The binder covered a surface on a plasmid stabilization protein from Burkholderiales, made up of one face of a helix, the end of a neighboring strand and the loops beside them. Leucine, alanine and valine side chains lay there among polar and charged ones. All structures and binding outcomes described here were computed, and none was measured in an experiment.

Target sequence: MSYKLFFLPEARQEWDGLDGSLRTLFKAALKKRLETPRLPGSQLRPPLVDCYKIKLRGVGYRLVYLVRDEATPPDIVVLVVGRRDGGIYEAAAEMLESGRNVDK

Starting minibinder, 73 residues: NTLKVNYEEAKKLAEKYLKEGWKLAQTLLSGKSAYFLFAKGKEFIIAKVTDKEEAKKAFEELKKLGGNAEIID

Co-folded model of the target and the binder:
Amino acid sequence: MSYKLFFLPEARQEWDGLDGSLRTLFKAALKKRLETPRLPGSQLRPPLVDCYKIKLRGVGYRLVYLVRDEATPPDIVVLVVGRRDGGIYEAAAEMLESGRNVDK
Amino acid sequence: NTLKVNYEEAKKLAEKYLKEGWKLAQTLLSGKSAYFLFAKGKEFIIAKVTDKEEAKKAFEELKKLGGNAEIID
Repeated sequence: MSYKLFFLPEARQEWDGLDGSLRTLFKAALKKRLETPRLPGSQLRPPLVDCYKIKLRGVGYRLVYLVRDEATPPDIVVLVVGRRDGGIYEAAAEMLESGRNVDK
Repeated sequence: NTLKVNYEEAKKLAEKYLKEGWKLAQTLLSGKSAYFLFAKGKEFIIAKVTDKEEAKKAFEELKKLGGNAEIID
């Protein structure tokens, strides 16, 4: 089963600002996550409940997404994408409620 | 932009870019494709190998040149 993909507006702006090569790598990784979104090694700790990360370690970029199994159909919501050293997990926590409320 | 290449082309591109001062910053094997991200300062170039056997061969050989290598099944 393939999950639907949404971006919060701010996350979409961050995504659109990425170098095209970085976006290509994130697309390749996201394709797999839409099939199996809850990978244990990627799970984040509270307060980022139901959130997971994709890391491009060689270039220091991260993407954080929220999994919503209860959505109809189930989906993932990208909360943030950016450099590791920009406080990305703190930013994801600030966006979490907005992510939970997509389409409400 | 993405340069679509086969295994031999990917090997030659890697040799060329490394000599020109690029680093192989990230390697990714996903499904039937391998991606090789070269970085130089703020610039990035990506090479993609799409044939399953070519992609696996290129991934195993070029990941030895450094950077981070990941497999996504």

The binder met this surface with a β-sheet. Its Leu28, Tyr35, Leu37 and Ile46 gathered around target Leu25, as did its Gln26, which also hydrogen-bonded to the backbone of target Arg57 and Gly58. Binder Phe44 lay against target Asp19, Leu22 and Val59, and binder Ile72 against target Ala29 and Lys32. Each candidate carried one change to the reference, meaning the best design up to that point.

With Phe44Lys, the binder's predicted association with the target seemed to hold. The lysine, on the fourth strand, gave up the ring's contacts with target Leu22 and Val59, but reached Ser21 and formed a salt bridge with Asp19. Among other shifts, binder Glu70 paired with target Arg57 and binder Asp73 lost its backbone hydrogen bond to target Lys32. The new charge pairs may have offset the losses. The starting design remained the reference.

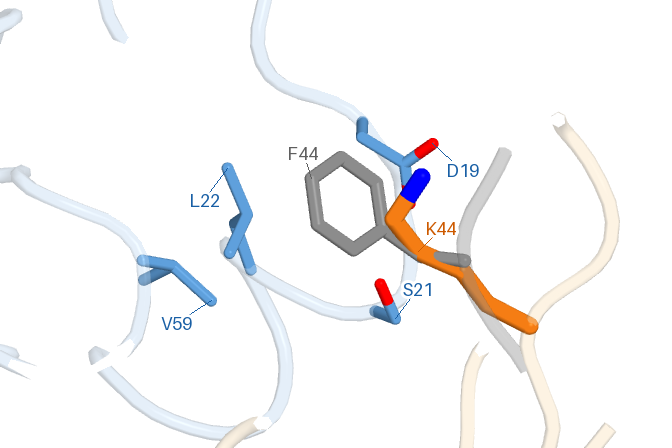
Phe44Lys, with the old side chain in gray, the new one in orange, and target Asp19, Ser21, Leu22 and Val59 in blue. These views use one predicted model apiece and draw its polar contacts as dashes; the text goes by what most predictions agree on, which may be fewer bonds.

Against the reference, Leu37Pro was predicted to bind worse. The leucine had extended from the third strand to target Leu25 and Val59, and with proline the complex could not be modelled reliably. Proline lacks a backbone amide hydrogen and fits poorly in most strands, so it may have disturbed the sheet as well as removing a hydrophobic contact.

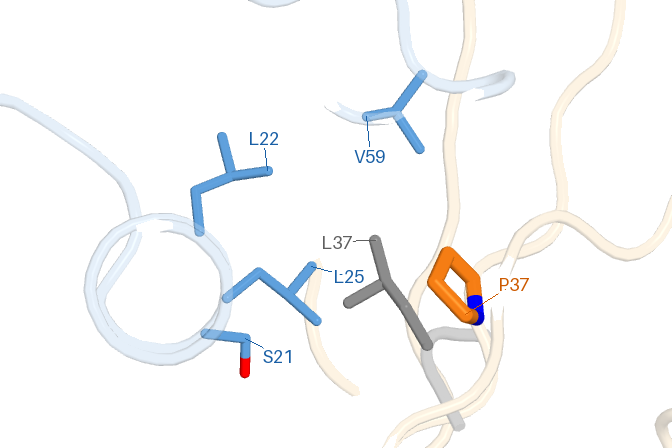
Leu37Pro beside target Ser21, Leu22, Leu25 and Val59.

Applied to the reference, Ile46Leu strongly favored modelled binding. Both side chains, on the fourth strand, rested on target Ser21, Thr24 and Leu25, while binder Gln26 gained a contact with target Leu56. Leucine branches one carbon farther from the backbone and perhaps fitted the helix better, although such similar contacts hardly explain the size of the gain. This candidate became the reference.

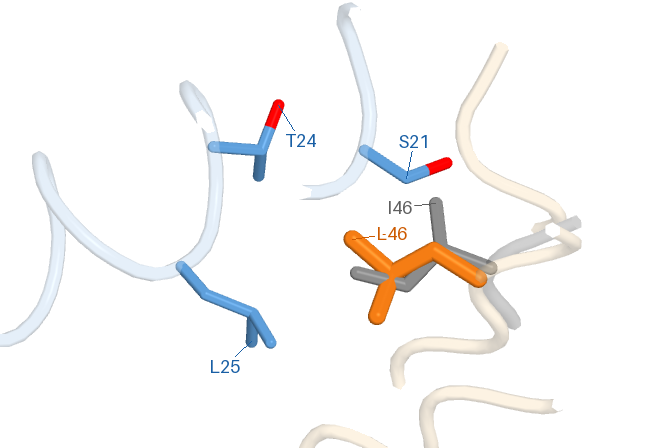
Ile46Leu beside target Ser21, Thr24 and Leu25.

Checked in silico, Ala25Glu looked like a wash and was not kept. The alanine, on the second strand, had only grazed target Gly58 and Val59. Glutamate made fuller contact with Val59, while binder Asn68 came away from target Gly58. Any benefit of the added packing may have been spent on placing a charge beside a nonpolar side chain.

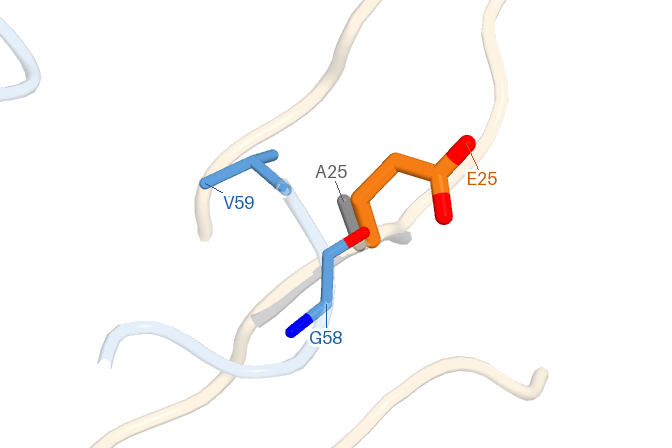
Ala25Glu near target Gly58 and Val59.

With Phe44Thr, the computed association deteriorated sharply. Threonine hydrogen-bonded to target Asp19 and Ser21 but no longer covered Leu22 and Val59. Binder Leu37 also lost target Val59, and the backbone bond from binder Asp73 to target Lys32 disappeared. The new hydrogen bonds were apparently a poor exchange for that hydrophobic packing.

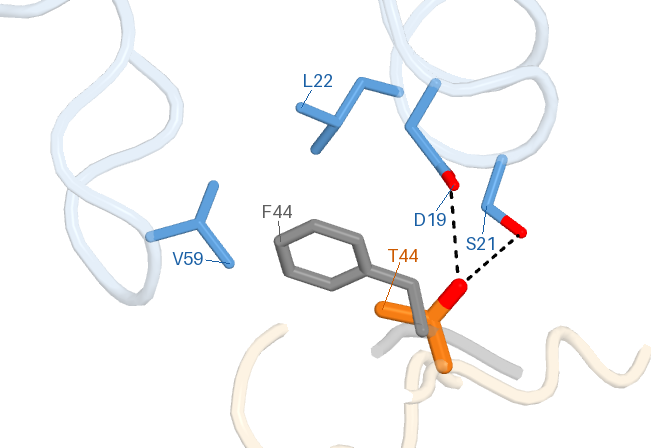
Phe44Thr with target Asp19, Ser21, Leu22 and Val59.

Phe44Arg came out worse than the reference in predicted binding. Where the ring had lain on target Asp19, Leu22 and Val59, arginine merely brushed Asp19 and Ser21, without the salt bridge lysine had made. Binder Leu37 lost target Val59, and a new hydrogen bond from binder Ser30 to the backbone of target Ala28 did not appear to compensate.

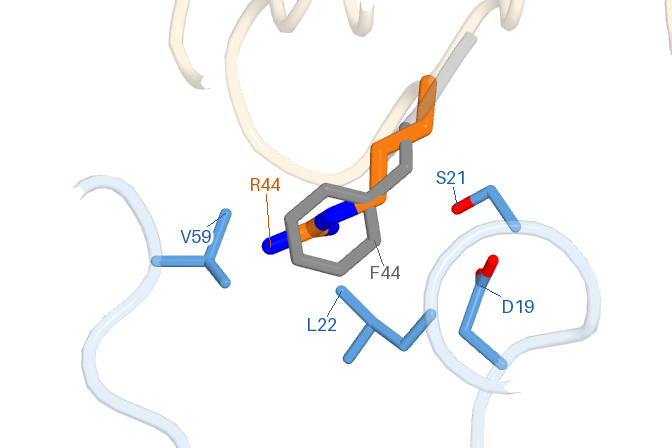
Phe44Arg with target Asp19, Ser21, Leu22 and Val59.

Introduced into the reference, Ser30Asp favored binding in the model. This binder loop position made only glancing contact with target Ala28 both before and after, so direct contacts did not account for the gain. One possibility is longer-range attraction between the new carboxylate and target Lys31 and Lys32, about a helical turn beyond Ala28. The change was carried forward along with Ile46Leu.

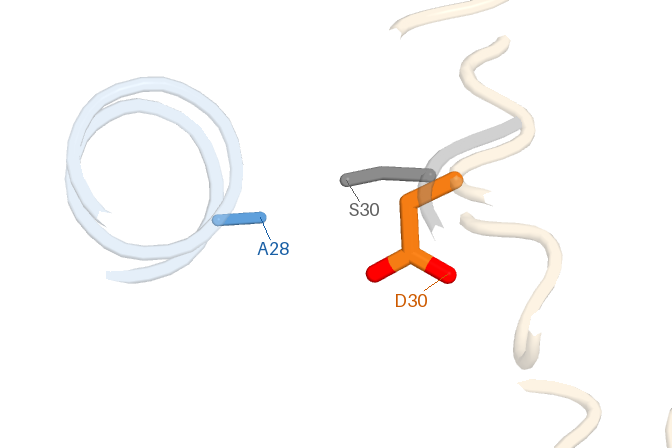
Ser30Asp next to target Ala28.

Modelled on this updated reference, Phe44Arg looked like a large downgrade. The arginine skimmed target Asp19, Ser21, Leu22 and Val59 without settling on any, and binder Leu37 again parted from target Val59. A flexible, charged side chain seemed unable to replace the ring when it found no firm interaction of its own.

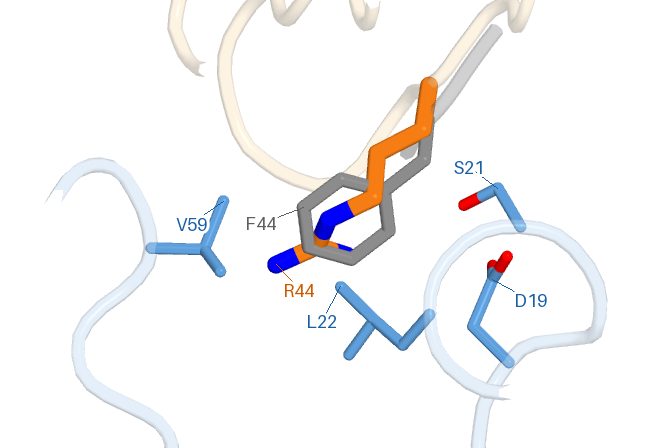
Phe44Arg among target Asp19, Ser21, Leu22 and Val59.

With Ala25Val, the predicted association improved. Valine sat against target Val59, which alanine had scarcely reached, although binder Leu37 lost its own contact with that residue and binder Asn68 lost target Gly58. Valine suits a β-strand and offers a nonpolar surface, which may be why it helped where glutamate had not. It joined Leu46 and Asp30 in the reference.

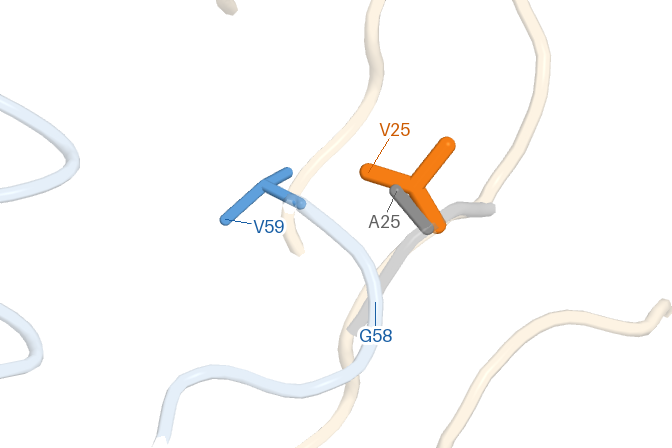
Ala25Val near target Gly58 and Val59.

Set against the reference, Phe44Tyr was computed to be about equivalent. Tyrosine kept the contacts with target Asp19, Leu22 and Val59, suggesting that the aromatic ring did the work and that the hydroxyl added little. Phenylalanine stayed in place.

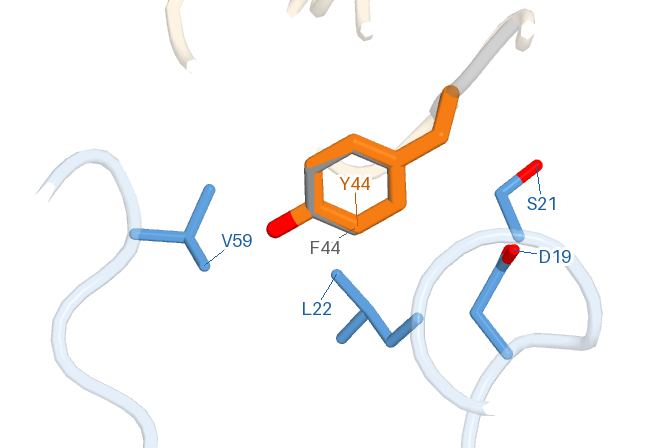
Phe44Tyr with target Asp19, Ser21, Leu22 and Val59.

Applied to the reference that now carried Val25, Phe44Arg disfavored predicted binding. This time arginine did lie against target Leu22, but the ring's contacts with Asp19 and Val59 were gone. Covering only part of the patch was apparently not enough.

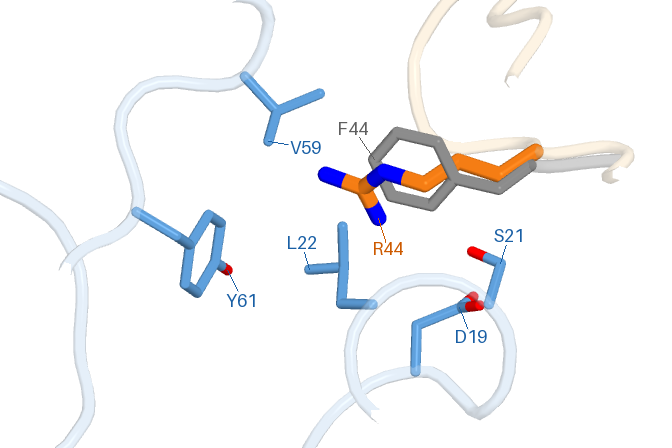
Phe44Arg with target Asp19, Ser21, Leu22, Val59 and Tyr61.

In silico, Leu46Ser made little difference to binding. Serine gave up target Thr24 and Leu25 but hydrogen-bonded to Ser21 through both backbone and side chain. Binder Thr2 picked up packing and a hydrogen bond with target Thr24, and binder Leu37 reached target Ser21. These contacts plausibly made up for the missing leucine, which the reference nonetheless retained.

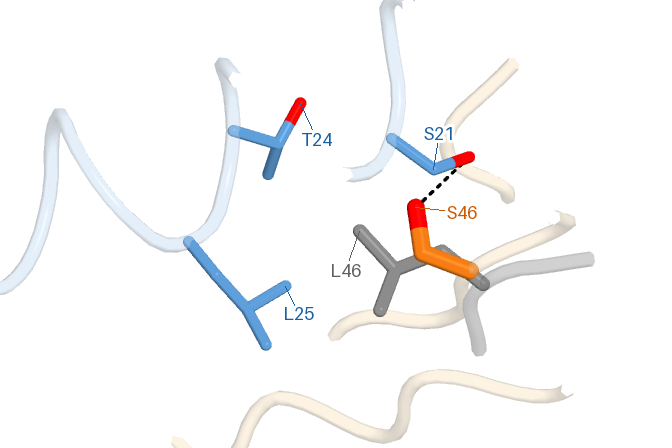
Leu46Ser beside target Ser21, Thr24 and Leu25.

With Gln26Trp, the modelled association became far weaker. From the second strand, glutamine had touched target Leu25 and Leu56 and hydrogen-bonded to the backbone of Arg57 and Gly58. The tryptophan candidate had no dependable placement on the target. An indole cannot both donate and accept hydrogen bonds as an amide does, and it may also have been too bulky beside this loop.

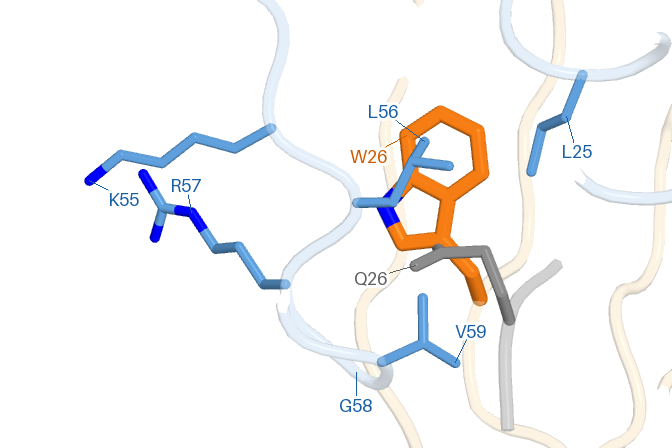
Gln26Trp with target Leu25 and the stretch from Lys55 to Val59.

Compared with the reference, Leu46Trp was predicted to bind far worse. Leucine had fitted against target Ser21, Thr24 and Leu25, whereas the bound arrangement with tryptophan was too uncertain to read contacts from. Since the small serine had been tolerated, a lack of room against the helix is a reasonable inference.

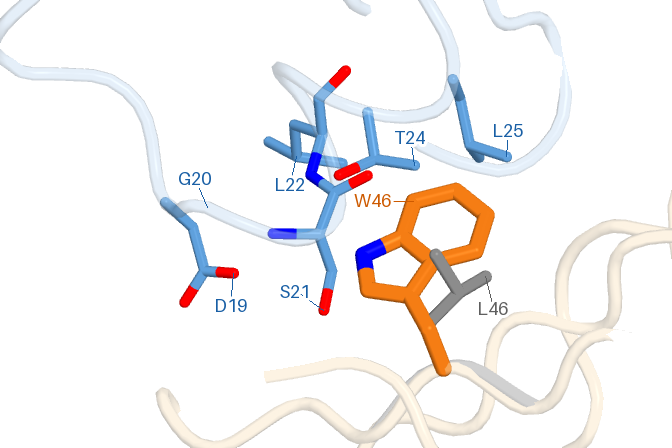
Leu46Trp laid onto the earlier design's pose, near target Asp19, Gly20, Ser21, Leu22, Thr24 and Leu25.

Placed in the reference, Ile72Trp was roughly neutral for computed binding and was not adopted. Isoleucine, on the fifth strand, lay on target Ala28 and Ala29 in this reference, and tryptophan kept both while extending to Leu56. Binder Asp30 gained a backbone hydrogen bond to target Lys32, and binder Glu70 leaned on target Arg57. However, binder Gln26 lost target Leu25 and binder Tyr35 lost target Thr24, so gains and losses may have cancelled.

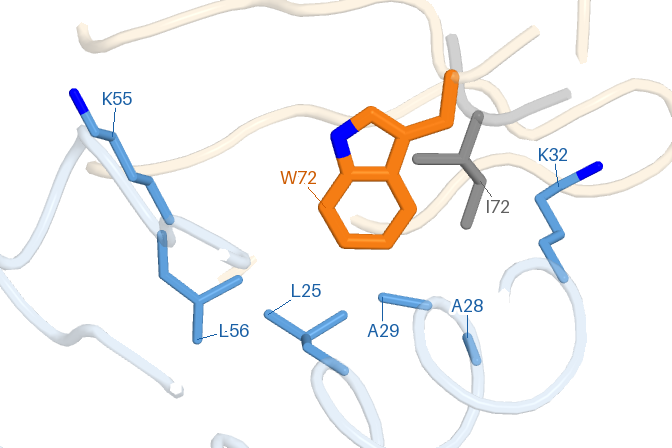
Ile72Trp with target Leu25, Ala28, Ala29, Lys32, Lys55 and Leu56.

Checked computationally, Leu28Glu looked like a severe downgrade. The leucine, on the second strand, had pressed against target Leu25. Glutamate hardly met Leu25, Lys55 or Leu56 and formed no salt bridge with the lysine. Binder Gln26, Tyr35 and Ile72 also lost target Leu25, Thr24 and Ala28, respectively. An unpaired charge in the hydrophobic center probably loosened the surrounding interface.

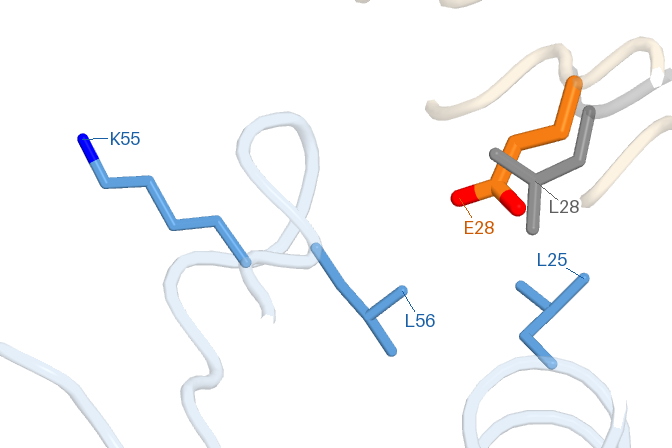
Leu28Glu near target Leu25, Lys55 and Leu56.

With Ile72Val, the association was predicted to weaken. The shorter side chain kept target Ala29 but exchanged Ala28 for Lys32, and binder Leu28 came off target Leu25. Removing one carbon at the edge thus seemed to affect packing at the center.

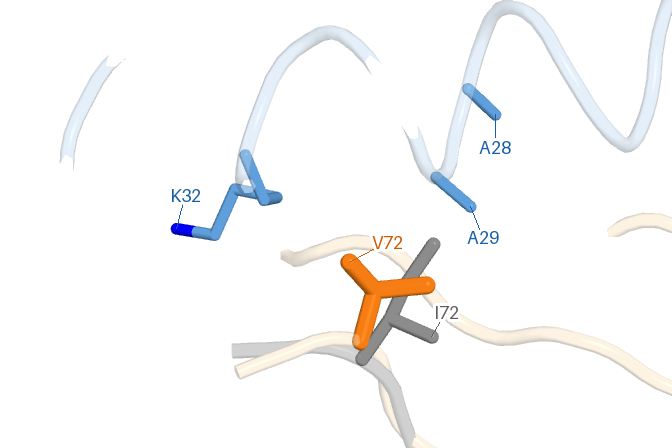
Ile72Val beside target Ala28, Ala29 and Lys32.

Ile72Phe fell far below the reference in modelled binding. The ring touched target Ala29, Lys32 and Ile54 but left Ala28. Size alone was an unlikely cause, because the larger tryptophan had been tolerated. Valine and phenylalanine both lost target Ala28 while tryptophan kept it, which hints that this contact mattered without explaining why phenylalanine cost so much more.

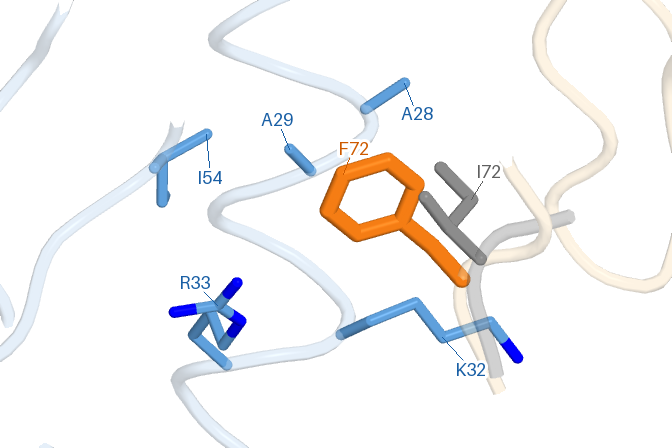
Ile72Phe with target Ala28, Ala29, Lys32, Arg33 and Ile54.

Applied to the reference, Tyr35Asn strongly disfavored predicted binding. From the third strand, tyrosine had spanned target Thr24, Leu25 and Ala28, whereas asparagine reached only Leu25. The small polar amide presumably could not replace a broad ring lying across a turn of the helix.

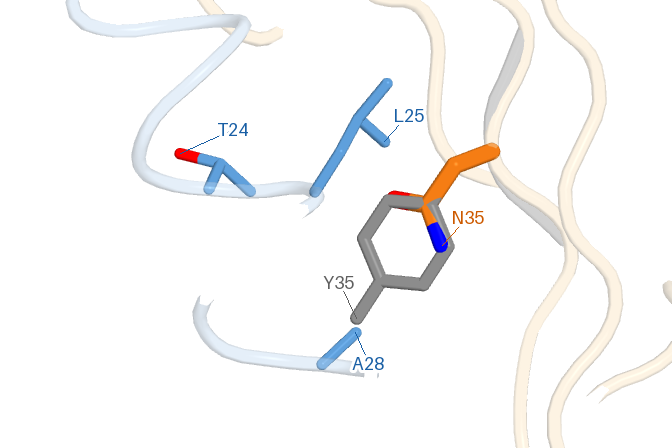
Tyr35Asn beside target Thr24, Leu25 and Ala28.

The best design overall combined Ile46Leu, Ser30Asp and Ala25Val. It was predicted to bind far better than the starting design, and its interface was modelled with confidence.

Final sequence: NTLKVNYEEAKKLAEKYLKEGWKLVQTLLDGKSAYFLFAKGKEFILAKVTDKEEAKKAFEELKKLGGNAEIID

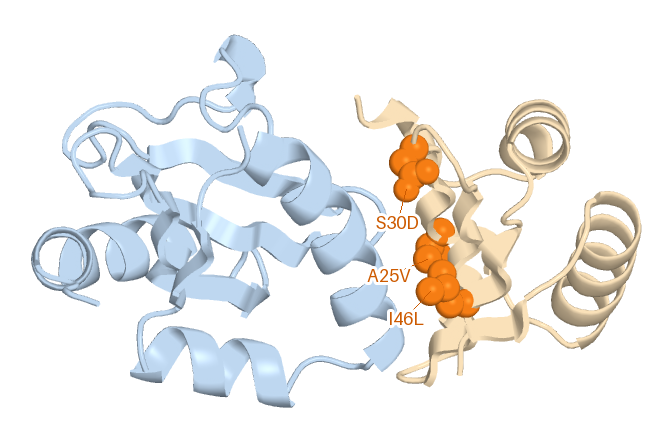
The whole final complex, with the target in pale blue, the binder in pale orange, and the side chains of binder Val25, Asp30 and Leu46 as orange spheres.

Taken together, the predictions favored a sheet presenting a largely nonpolar face to target Leu25, through binder Leu28, Tyr35, Leu37 and Leu46. At binder position 46, leucine did much better than isoleucine, and serine with its new hydrogen bonds about matched leucine. Position 44 was well served by phenylalanine or tyrosine over target Leu22 and Val59, while lysine, tried only in the starting design, broke even with a salt bridge to target Asp19. Position 25 favored valine against target Val59, and position 72 favored isoleucine or tryptophan covering target Ala28 and Ala29.

Around that center, the favored design had polar groups: binder Gln26 bonded to the backbone of target Arg57 and Gly58, binder Glu70 paired with target Arg57, and the backbone of binder Asp73 bonded to target Lys32, although positions 70 and 73 were never varied. Aspartate was preferred to serine at binder position 30. The binder changes that the predictions argued against were proline in the strand at 37, a negative charge at 28, tryptophan at 26 or 46, threonine or arginine at 44, valine or phenylalanine at 72, and a small amide in place of the ring at 35.